Interviewer: This site on molybdopterin adenylyltransferase from Actinomycetes mixes small nonpolar patches with charged side chains, so a binder has to cover the former while finding partners for the latter.

The target sequence is: MLAAVITCSDRAAAGIYPDRSGPLLRESLNGLGFETREPRVVPDNLVMIRAAIREAVASGSRVVLTTGGTGVGPRDVTAEATLDLLACELPGIMEAVRRRGAEKNPHALLSRGLAGVVECAGTRAIIINAPGSEGGASDTIEVAGPLLRHLVEQLDGADH

The starting minibinder, 93 residues long, is: GEEAIDEFLDALVDFYAYLNENASNQDQIKAFWAIVMAAGSKAVNDQENAVDYFDDALEEIKKSPEVKKLYDEKEGEILRRRDRLERQLKAAQ

The predicted pose of the binder on its target:
């Protein structure tokens, strides 16, 4: 199964700030048995984030994780870009991620990340918006990681 | 504005999906998308010149013989969407 990681960060895209959460997510997905390509870094722009997500699904990714752009700042548009693409939402995933993170850091409650199903070019995939921090990325994998294979099997309409 | 650019990028994603199904050289497919994303980034930051950025990108990707062959099969649709982008951006001026 193929997977993709997209880092949404103006500073990382400009080369000003090293992307730490993207490689962490990739390594974690590889550890779960996915073949995960190098993280793609895009600016905090709705059009560019949308294009990157659609490209990942069109390339055959069944799981797409974003990191960054999930706060309440004026540049934080990852949830909006994702919502526009969703065929359906899976609200329990990010609810659980936020609660898990809030046990350690109450600021986790401020994250607006979504999870759901995206469809592009006849392919359906799981999208999850991880927070930009390494801690938030880890929380996302701890909660969602065990669910990913089952979710992809459901998308394929698993034989009866 | 950005909506028009987004709509044209959708056409390029559709062609990218076609390349993934029909092309054999994955490095050239990855290069295609890198060129498109660079043009898209320029376009969202300089919408007045967006068509020029995408025209330059299309010329660059057609330098790959395999991509050009597949592009020629989809050229009518791509150019129709490109012409729509041009009209939408001029109407916004």
């Amino acid at each position: 199964m193929l997977a993709a990681v997209i880092t949404c960060s103006d500073r990382a895209a400009a080369g000003i700030y090293p992307d730490r959460s993207g490689p962490l997510l990739r390594e974690s997905l590889n550890g779960l048995g996915f073949e995960t390509r190098e993280p793609r870094v895009v600016p905090d722009n709705l059009v560019m984030i949308r294009a990157a997500i659609r490209e990942a699904v069109a390339s055959g990714s069944r799981v797409v994780l974003t990191t960054g752009g999930t706060g309440v700042g004026p540049r934080d548009v990852t949830a909006e870009a994702t919502l526009d693409l969703l065929a359906c939402e899976l609200p329990g995933i990010m609810e659980a991620v936020r609660r898990r993170g809030a046990e350690k850091n109450p600021h986790a409650l401020l994250s607006r990340g979504l999870a759901g199903v995206v469809e592009c070019a006849g392919t359906r995939a799981i999208i999850i918006n991880a927070p930009g921090s390494e801690g938030g990325a880890s929380d996302t994998i701890e909660v969602a990681g065990p669910l990913l294979r089952h979710l992809v099997e459901q998308l394929d309409g698993a034989d009866h | 504005g950005e909506e028009a650019i987004d709509e044209f990028l959708d056409a390029l994603v559709d062609f990218y999906a076609y390349l993934n199904e029909n092309a054999s050289n994955q490095d050239q497919i990855k290069a295609f998308w890198a060129i498109v994303m660079a043009a898209g980034s320029k376009a969202v930051n300089d919408q007045e010149n967006a068509v020029d950025y995408f025209d330059d990108a299309l010329e660059e990707i057609k330098k790959s013989p395999e991509v050009k062959k597949l592009y020629d099969e989809k050229e009518g649709e791509i150019l129709r969407r490109r012409d729509r982008l041009e009209r939408q951006l001029k109407a916004a001026q």

How do they meet?

Designer: Binder helix 1 sets D6, D10 and D14 against target R50 and R54, while helix 2 covers target V47, M48 and A51. Every structure and binding outcome here is computed, not measured.

Interviewer: The start is the current lead. Binder M37 rests on target M48. Does M to T at position 37 weaken binding?

Designer: Yes, predicted binding is far weaker, with no reliable bound arrangement. Threonine branches close to the backbone, which may suit this helical position poorly.

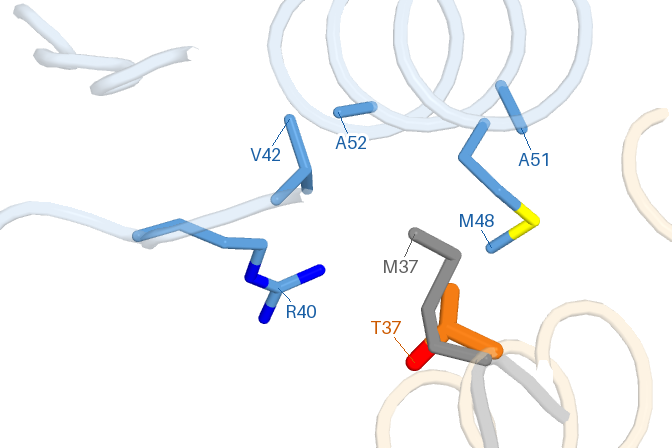
M to T at position 37, with the old side chain gray, the new one orange, and target residues including R40, M48 and A52 blue. The close-ups each come from a single predicted structure, whose polar contacts are dashed; only those that persist from model to model count as bonds in the text.

Interviewer: Binder G40 grazes target M48. Does G to W at position 40 weaken or strengthen the grip?

Designer: It greatly weakens the predicted grip, and the binder's placement becomes uncertain. There is probably no room for an indole ring where glycine sits.

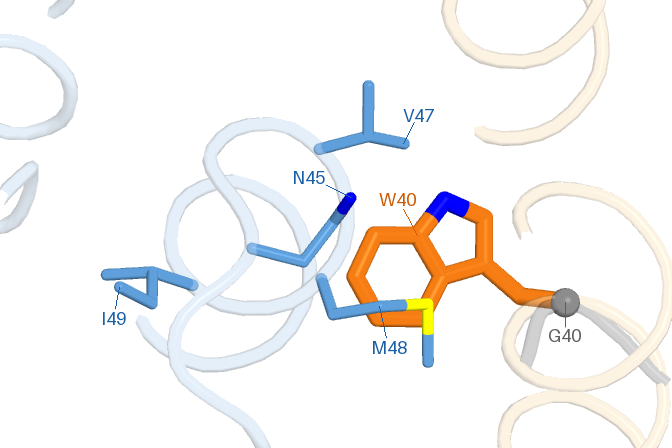
G to W at position 40, overlaid on the earlier pose near target N45, V47 and M48.

Interviewer: Binder W33 lies against target A51 and E55. Is the variant with W to H at position 33 tighter or looser?

Designer: Much looser, as modelled, with no dependable complex. The smaller, more polar ring likely covers that stretch of target helix less well.

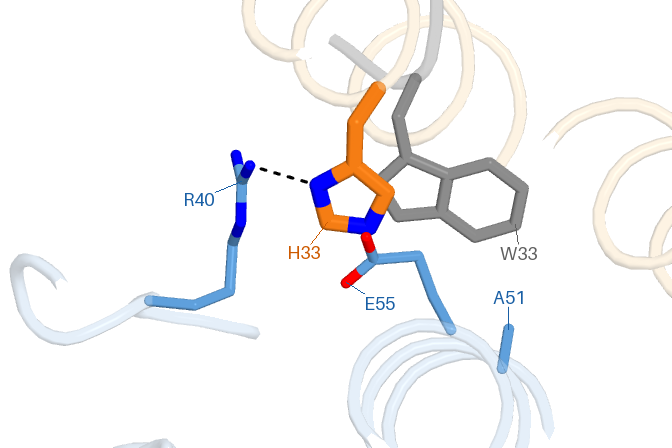
W to H at position 33, beside target R40, A51 and E55.

Interviewer: Binder N20, on helix 1, just brushes target A58 and S59. Does N to A at position 20 outperform the current lead?

Designer: No, it is predicted to underperform badly. Alanine keeps no consistent target contact, though binder M37 gains target A52. Lost reach may matter, but such faint contacts hardly explain the drop.

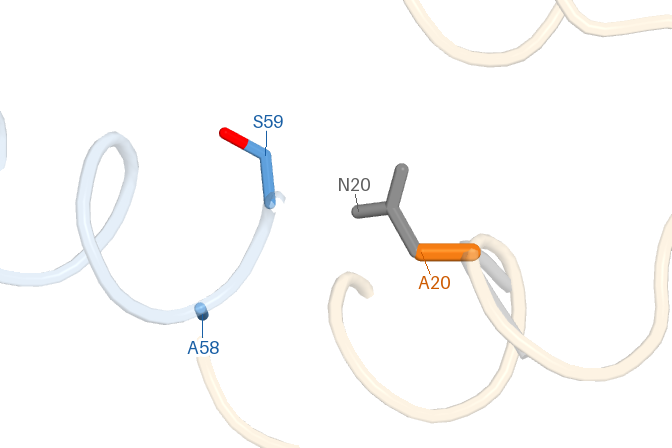
N to A at position 20, near target A58 and S59.

Interviewer: Binder S41, on helix 2, skims target M48. Does S to E at position 41 reduce the hold?

Designer: No, the computed hold becomes firmer, and the change is kept. Binder E41 meets target P43, and binder M37 gains target A52. No salt bridge appears, so the benefit may come from added packing.

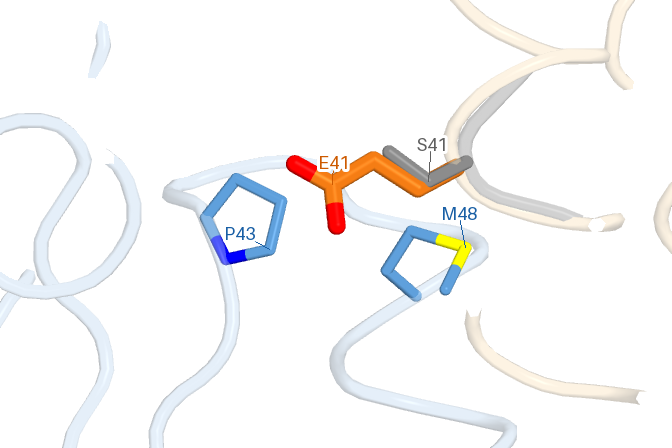
S to E at position 41, with target P43 and M48.

Interviewer: Binder M37 now touches target M48 and A52. Does M to Q at position 37 weaken binding?

Designer: No, it strengthens predicted binding and joins the current lead. Glutamine lies against target R40 and hydrogen-bonds to the backbone of target V41. Its amide plausibly suits that strand's exposed polar groups.

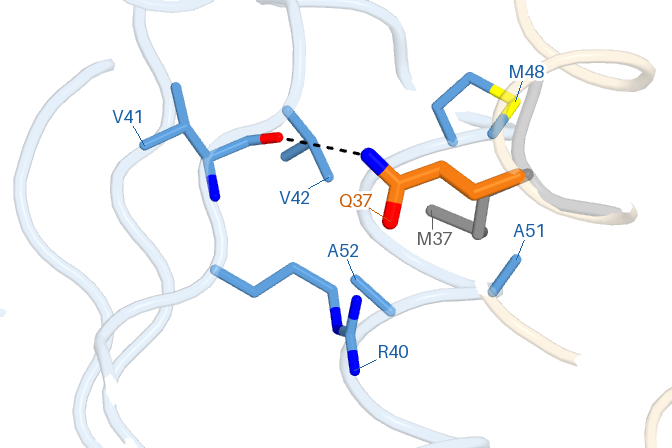
M to Q at position 37, facing target R40, V41 and M48.

Interviewer: Binder L9 lightly touches target V47, M48 and A51, and binder N20 rests on target S59. Do L to V at position 9 and N to S at position 20 together weaken or strengthen the grip?

Designer: They sharply weaken the modelled grip, leaving no trustworthy placement. Both shorten helix 1 side chains and may cost packing, but neither can be blamed alone.

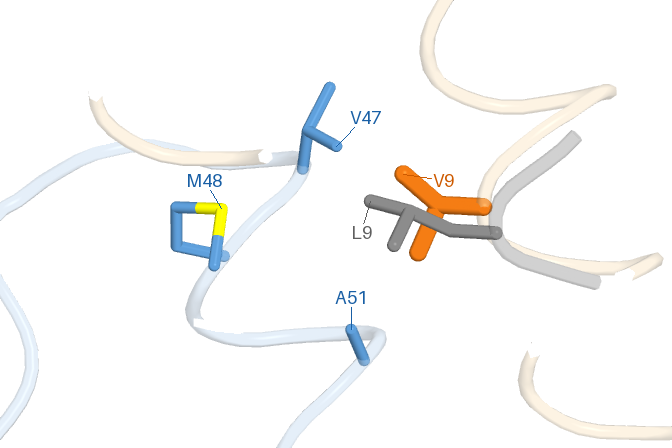
L to V at position 9, near target V47, M48 and A51.

Interviewer: Binder D10 forms a salt bridge with target R54. Is binding tighter or looser with D to E at position 10?

Designer: Far looser in the prediction, with no settled complex. The charge is unchanged, which suggests that this pairing depends on side-chain length.

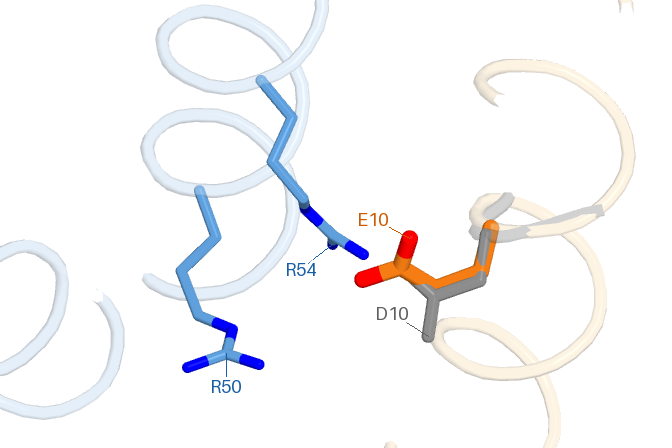
D to E at position 10, overlaid on the earlier pose beside target R50 and R54.

Interviewer: Binder Y16 hydrogen-bonds to target E55 and leans on it and S59, while binder A34 has no regular partner. Does Y to R at position 16, with A to D at position 34, outperform the current lead?

Designer: Yes, it is predicted to, and both changes carry forward. Binder R16 keeps that packing and forms a salt bridge with target E55, while binder D34 forms another with target R40. Binder L9 also gains target A51, and binder Q37 gains target M48. Together these may outweigh the like charge of target R37 near binder R16.

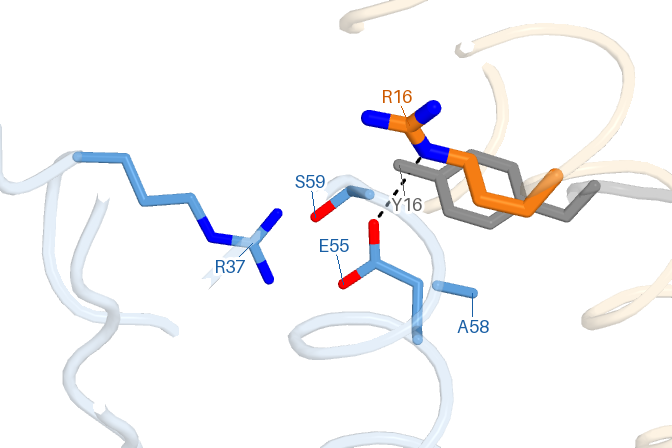
Y to R at position 16, among target R37, E55 and S59.

Interviewer: Binder N20 still contacts target S59. Does N to H at position 20 reduce the hold?

Designer: No, the expected hold is about the same, so asparagine stays. Histidine hydrogen-bonds to the backbone of target S59 and touches both S59 and G60, apparently for little net gain.

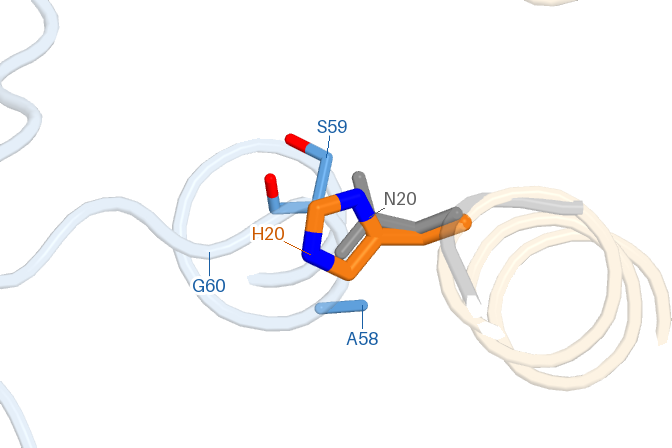
N to H at position 20, beside target A58, S59 and G60.

Interviewer: At that same contact with target S59, does N to F at position 20 weaken binding?

Designer: No, predicted binding looks unaffected, and the current lead stands. Phenylalanine covers target S59 and G60 without a hydrogen bond, so reaching this helix end may matter more than polarity.

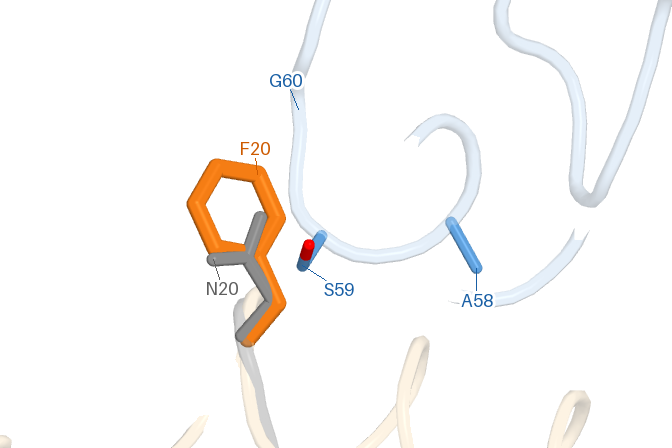
N to F at position 20, beside target A58, S59 and G60.

Interviewer: Binder Q37 touches target R40 and M48, and hydrogen-bonds to target R40 and the V41 backbone. Does Q to M at position 37 weaken or strengthen the grip?

Designer: Neither, the computed grip is essentially unchanged, and glutamine remains. Methionine contacts target R40, M48 and A52, while binder E41 loses target M48. Glutamine's earlier advantage may fade once the added salt bridges are present.

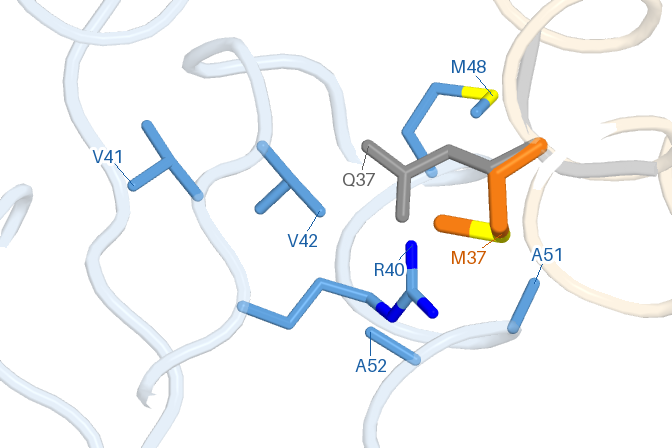
Q to M at position 37, facing target R40, M48 and A52.

Interviewer: Binder I5 grazes target V47, and binder D34 pairs with target R40. Is the variant with I to D at position 5 and D to F at position 34 tighter or looser?

Designer: Much looser by prediction, with no credible docking. One change puts charge near a nonpolar patch and the other removes a salt bridge; either or both could be responsible.

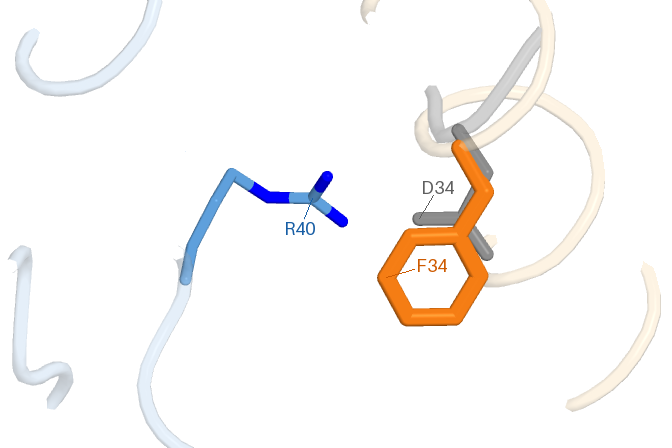
D to F at position 34, overlaid on the earlier pose beside target R40.

Interviewer: Binder W33 covers target R40, A51 and E55, and binder E41 meets target P43 and M48. Does W to R at position 33, with E to K at position 41, outperform the current lead?

Designer: No, modelled binding falls far short, and the placement is unreliable. Losing the ring and adding positive charge near target R40 could hurt, but the two changes cannot be separated.

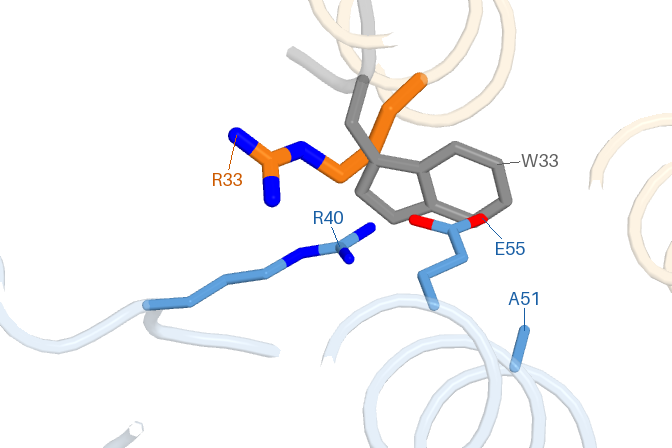
W to R at position 33, among target R40, A51 and E55.

Interviewer: Binder V13, on helix 1, sits against target R54. Does V to T at position 13 reduce the hold?

Designer: Yes, the predicted hold drops greatly, and no convincing complex emerges. The shapes are similar, so a hydroxyl is probably unwelcome where a methyl group packs.

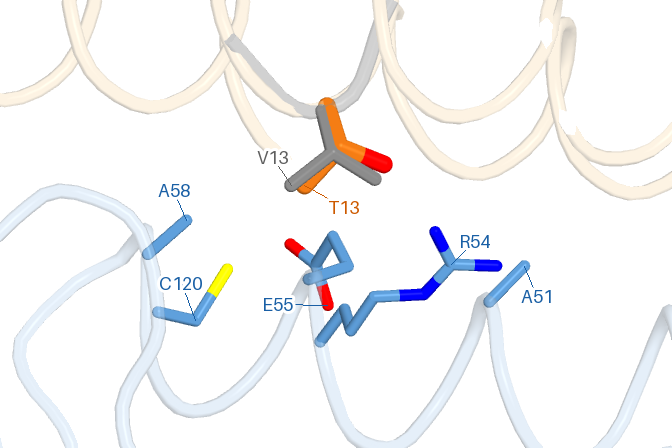
V to T at position 13, overlaid on the earlier pose near target A51, R54 and E55.

Interviewer: Binder Q37 retains its contacts with target R40, V41 and M48. Does Q to S at position 37 weaken binding?

Designer: No, computed binding looks unaffected, and glutamine is kept. Serine only brushes target R40 and M48, so the longer side chain's contacts seem dispensable in the current lead.

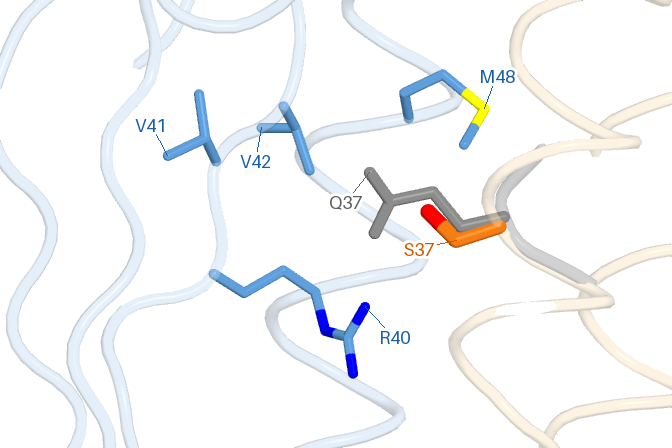
Q to S at position 37, near target R40, V41 and M48.

Interviewer: Binder E41 lies on target P43 and M48. Does E to I at position 41 weaken or strengthen the grip?

Designer: Neither, the expected grip is much the same, so glutamate stays. Isoleucine touches the same pair, suggesting that packing counts for more than negative charge here.

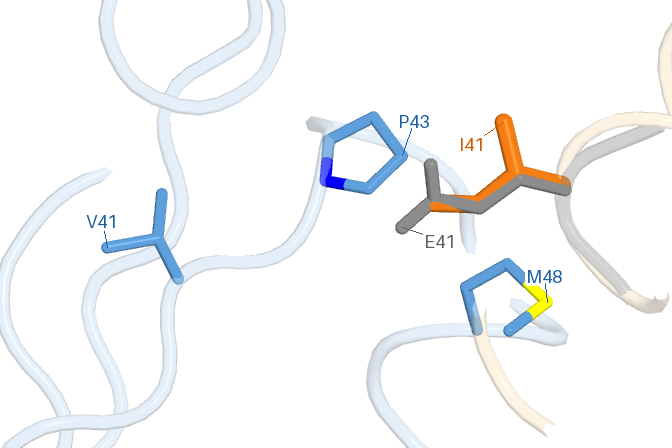
E to I at position 41, with target V41, P43 and M48.

Interviewer: Binder V13 still rests against target R54. Is binding tighter or looser with V to W at position 13?

Designer: Far looser, as predicted, with no well-defined bound position. Tryptophan is probably too bulky for the space against the target helix.

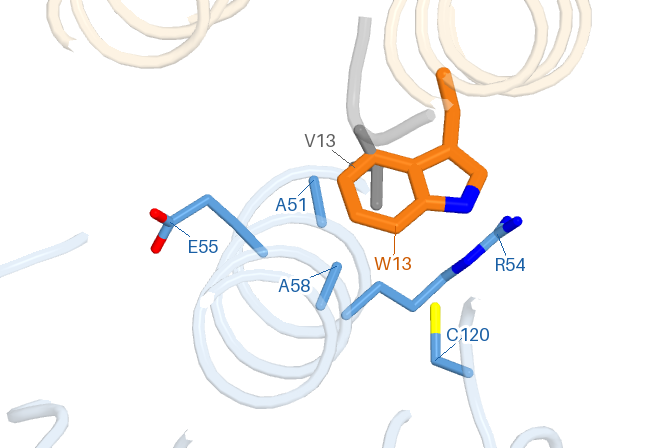
V to W at position 13, among target A51, R54, A58 and C120.

Interviewer: Which variant ranks best overall?

Designer: The one carrying R16, D34, Q37 and E41. It has a confidently modelled interface and is predicted to bind far better than the start.

Its sequence is: GEEAIDEFLDALVDFRAYLNENASNQDQIKAFWDIVQAAGEKAVNDQENAVDYFDDALEEIKKSPEVKKLYDEKEGEILRRRDRLERQLKAAQ

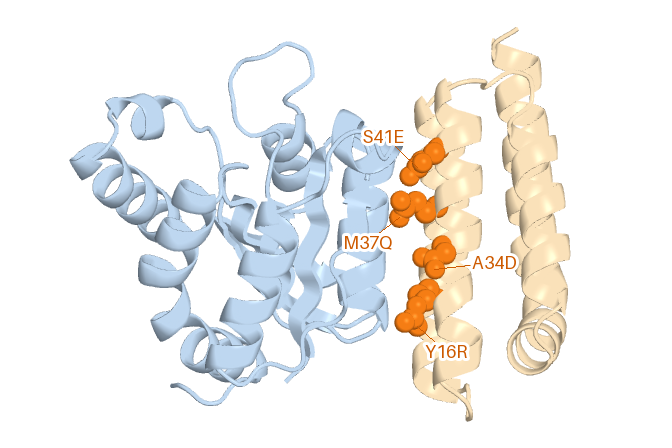
The whole final complex, with the target pale blue, the binder pale orange, and side chains that differ from the start as orange spheres.

Interviewer: What does this target want from a binder?

Designer: On binder helix 1, the predictions favor a short acid at 10 for target R54, a compact nonpolar residue at 13, and enough reach at 20 to meet target S59. On helix 2, they favor tryptophan at 33, glycine over bulk at 40, and a side chain at 41 that packs against target P43. Binder R16 and D34, opposite target E55 and R40, are favored as a pair. With those present, position 37 accepts glutamine, methionine or serine. Binder E2, D6 and V44 surround target V47, though no variant tests them.

The predictions argue against glutamate at binder position 10, polarity or bulk at 13, alanine at 20, histidine at 33 and, at least in the starting design, threonine at 37.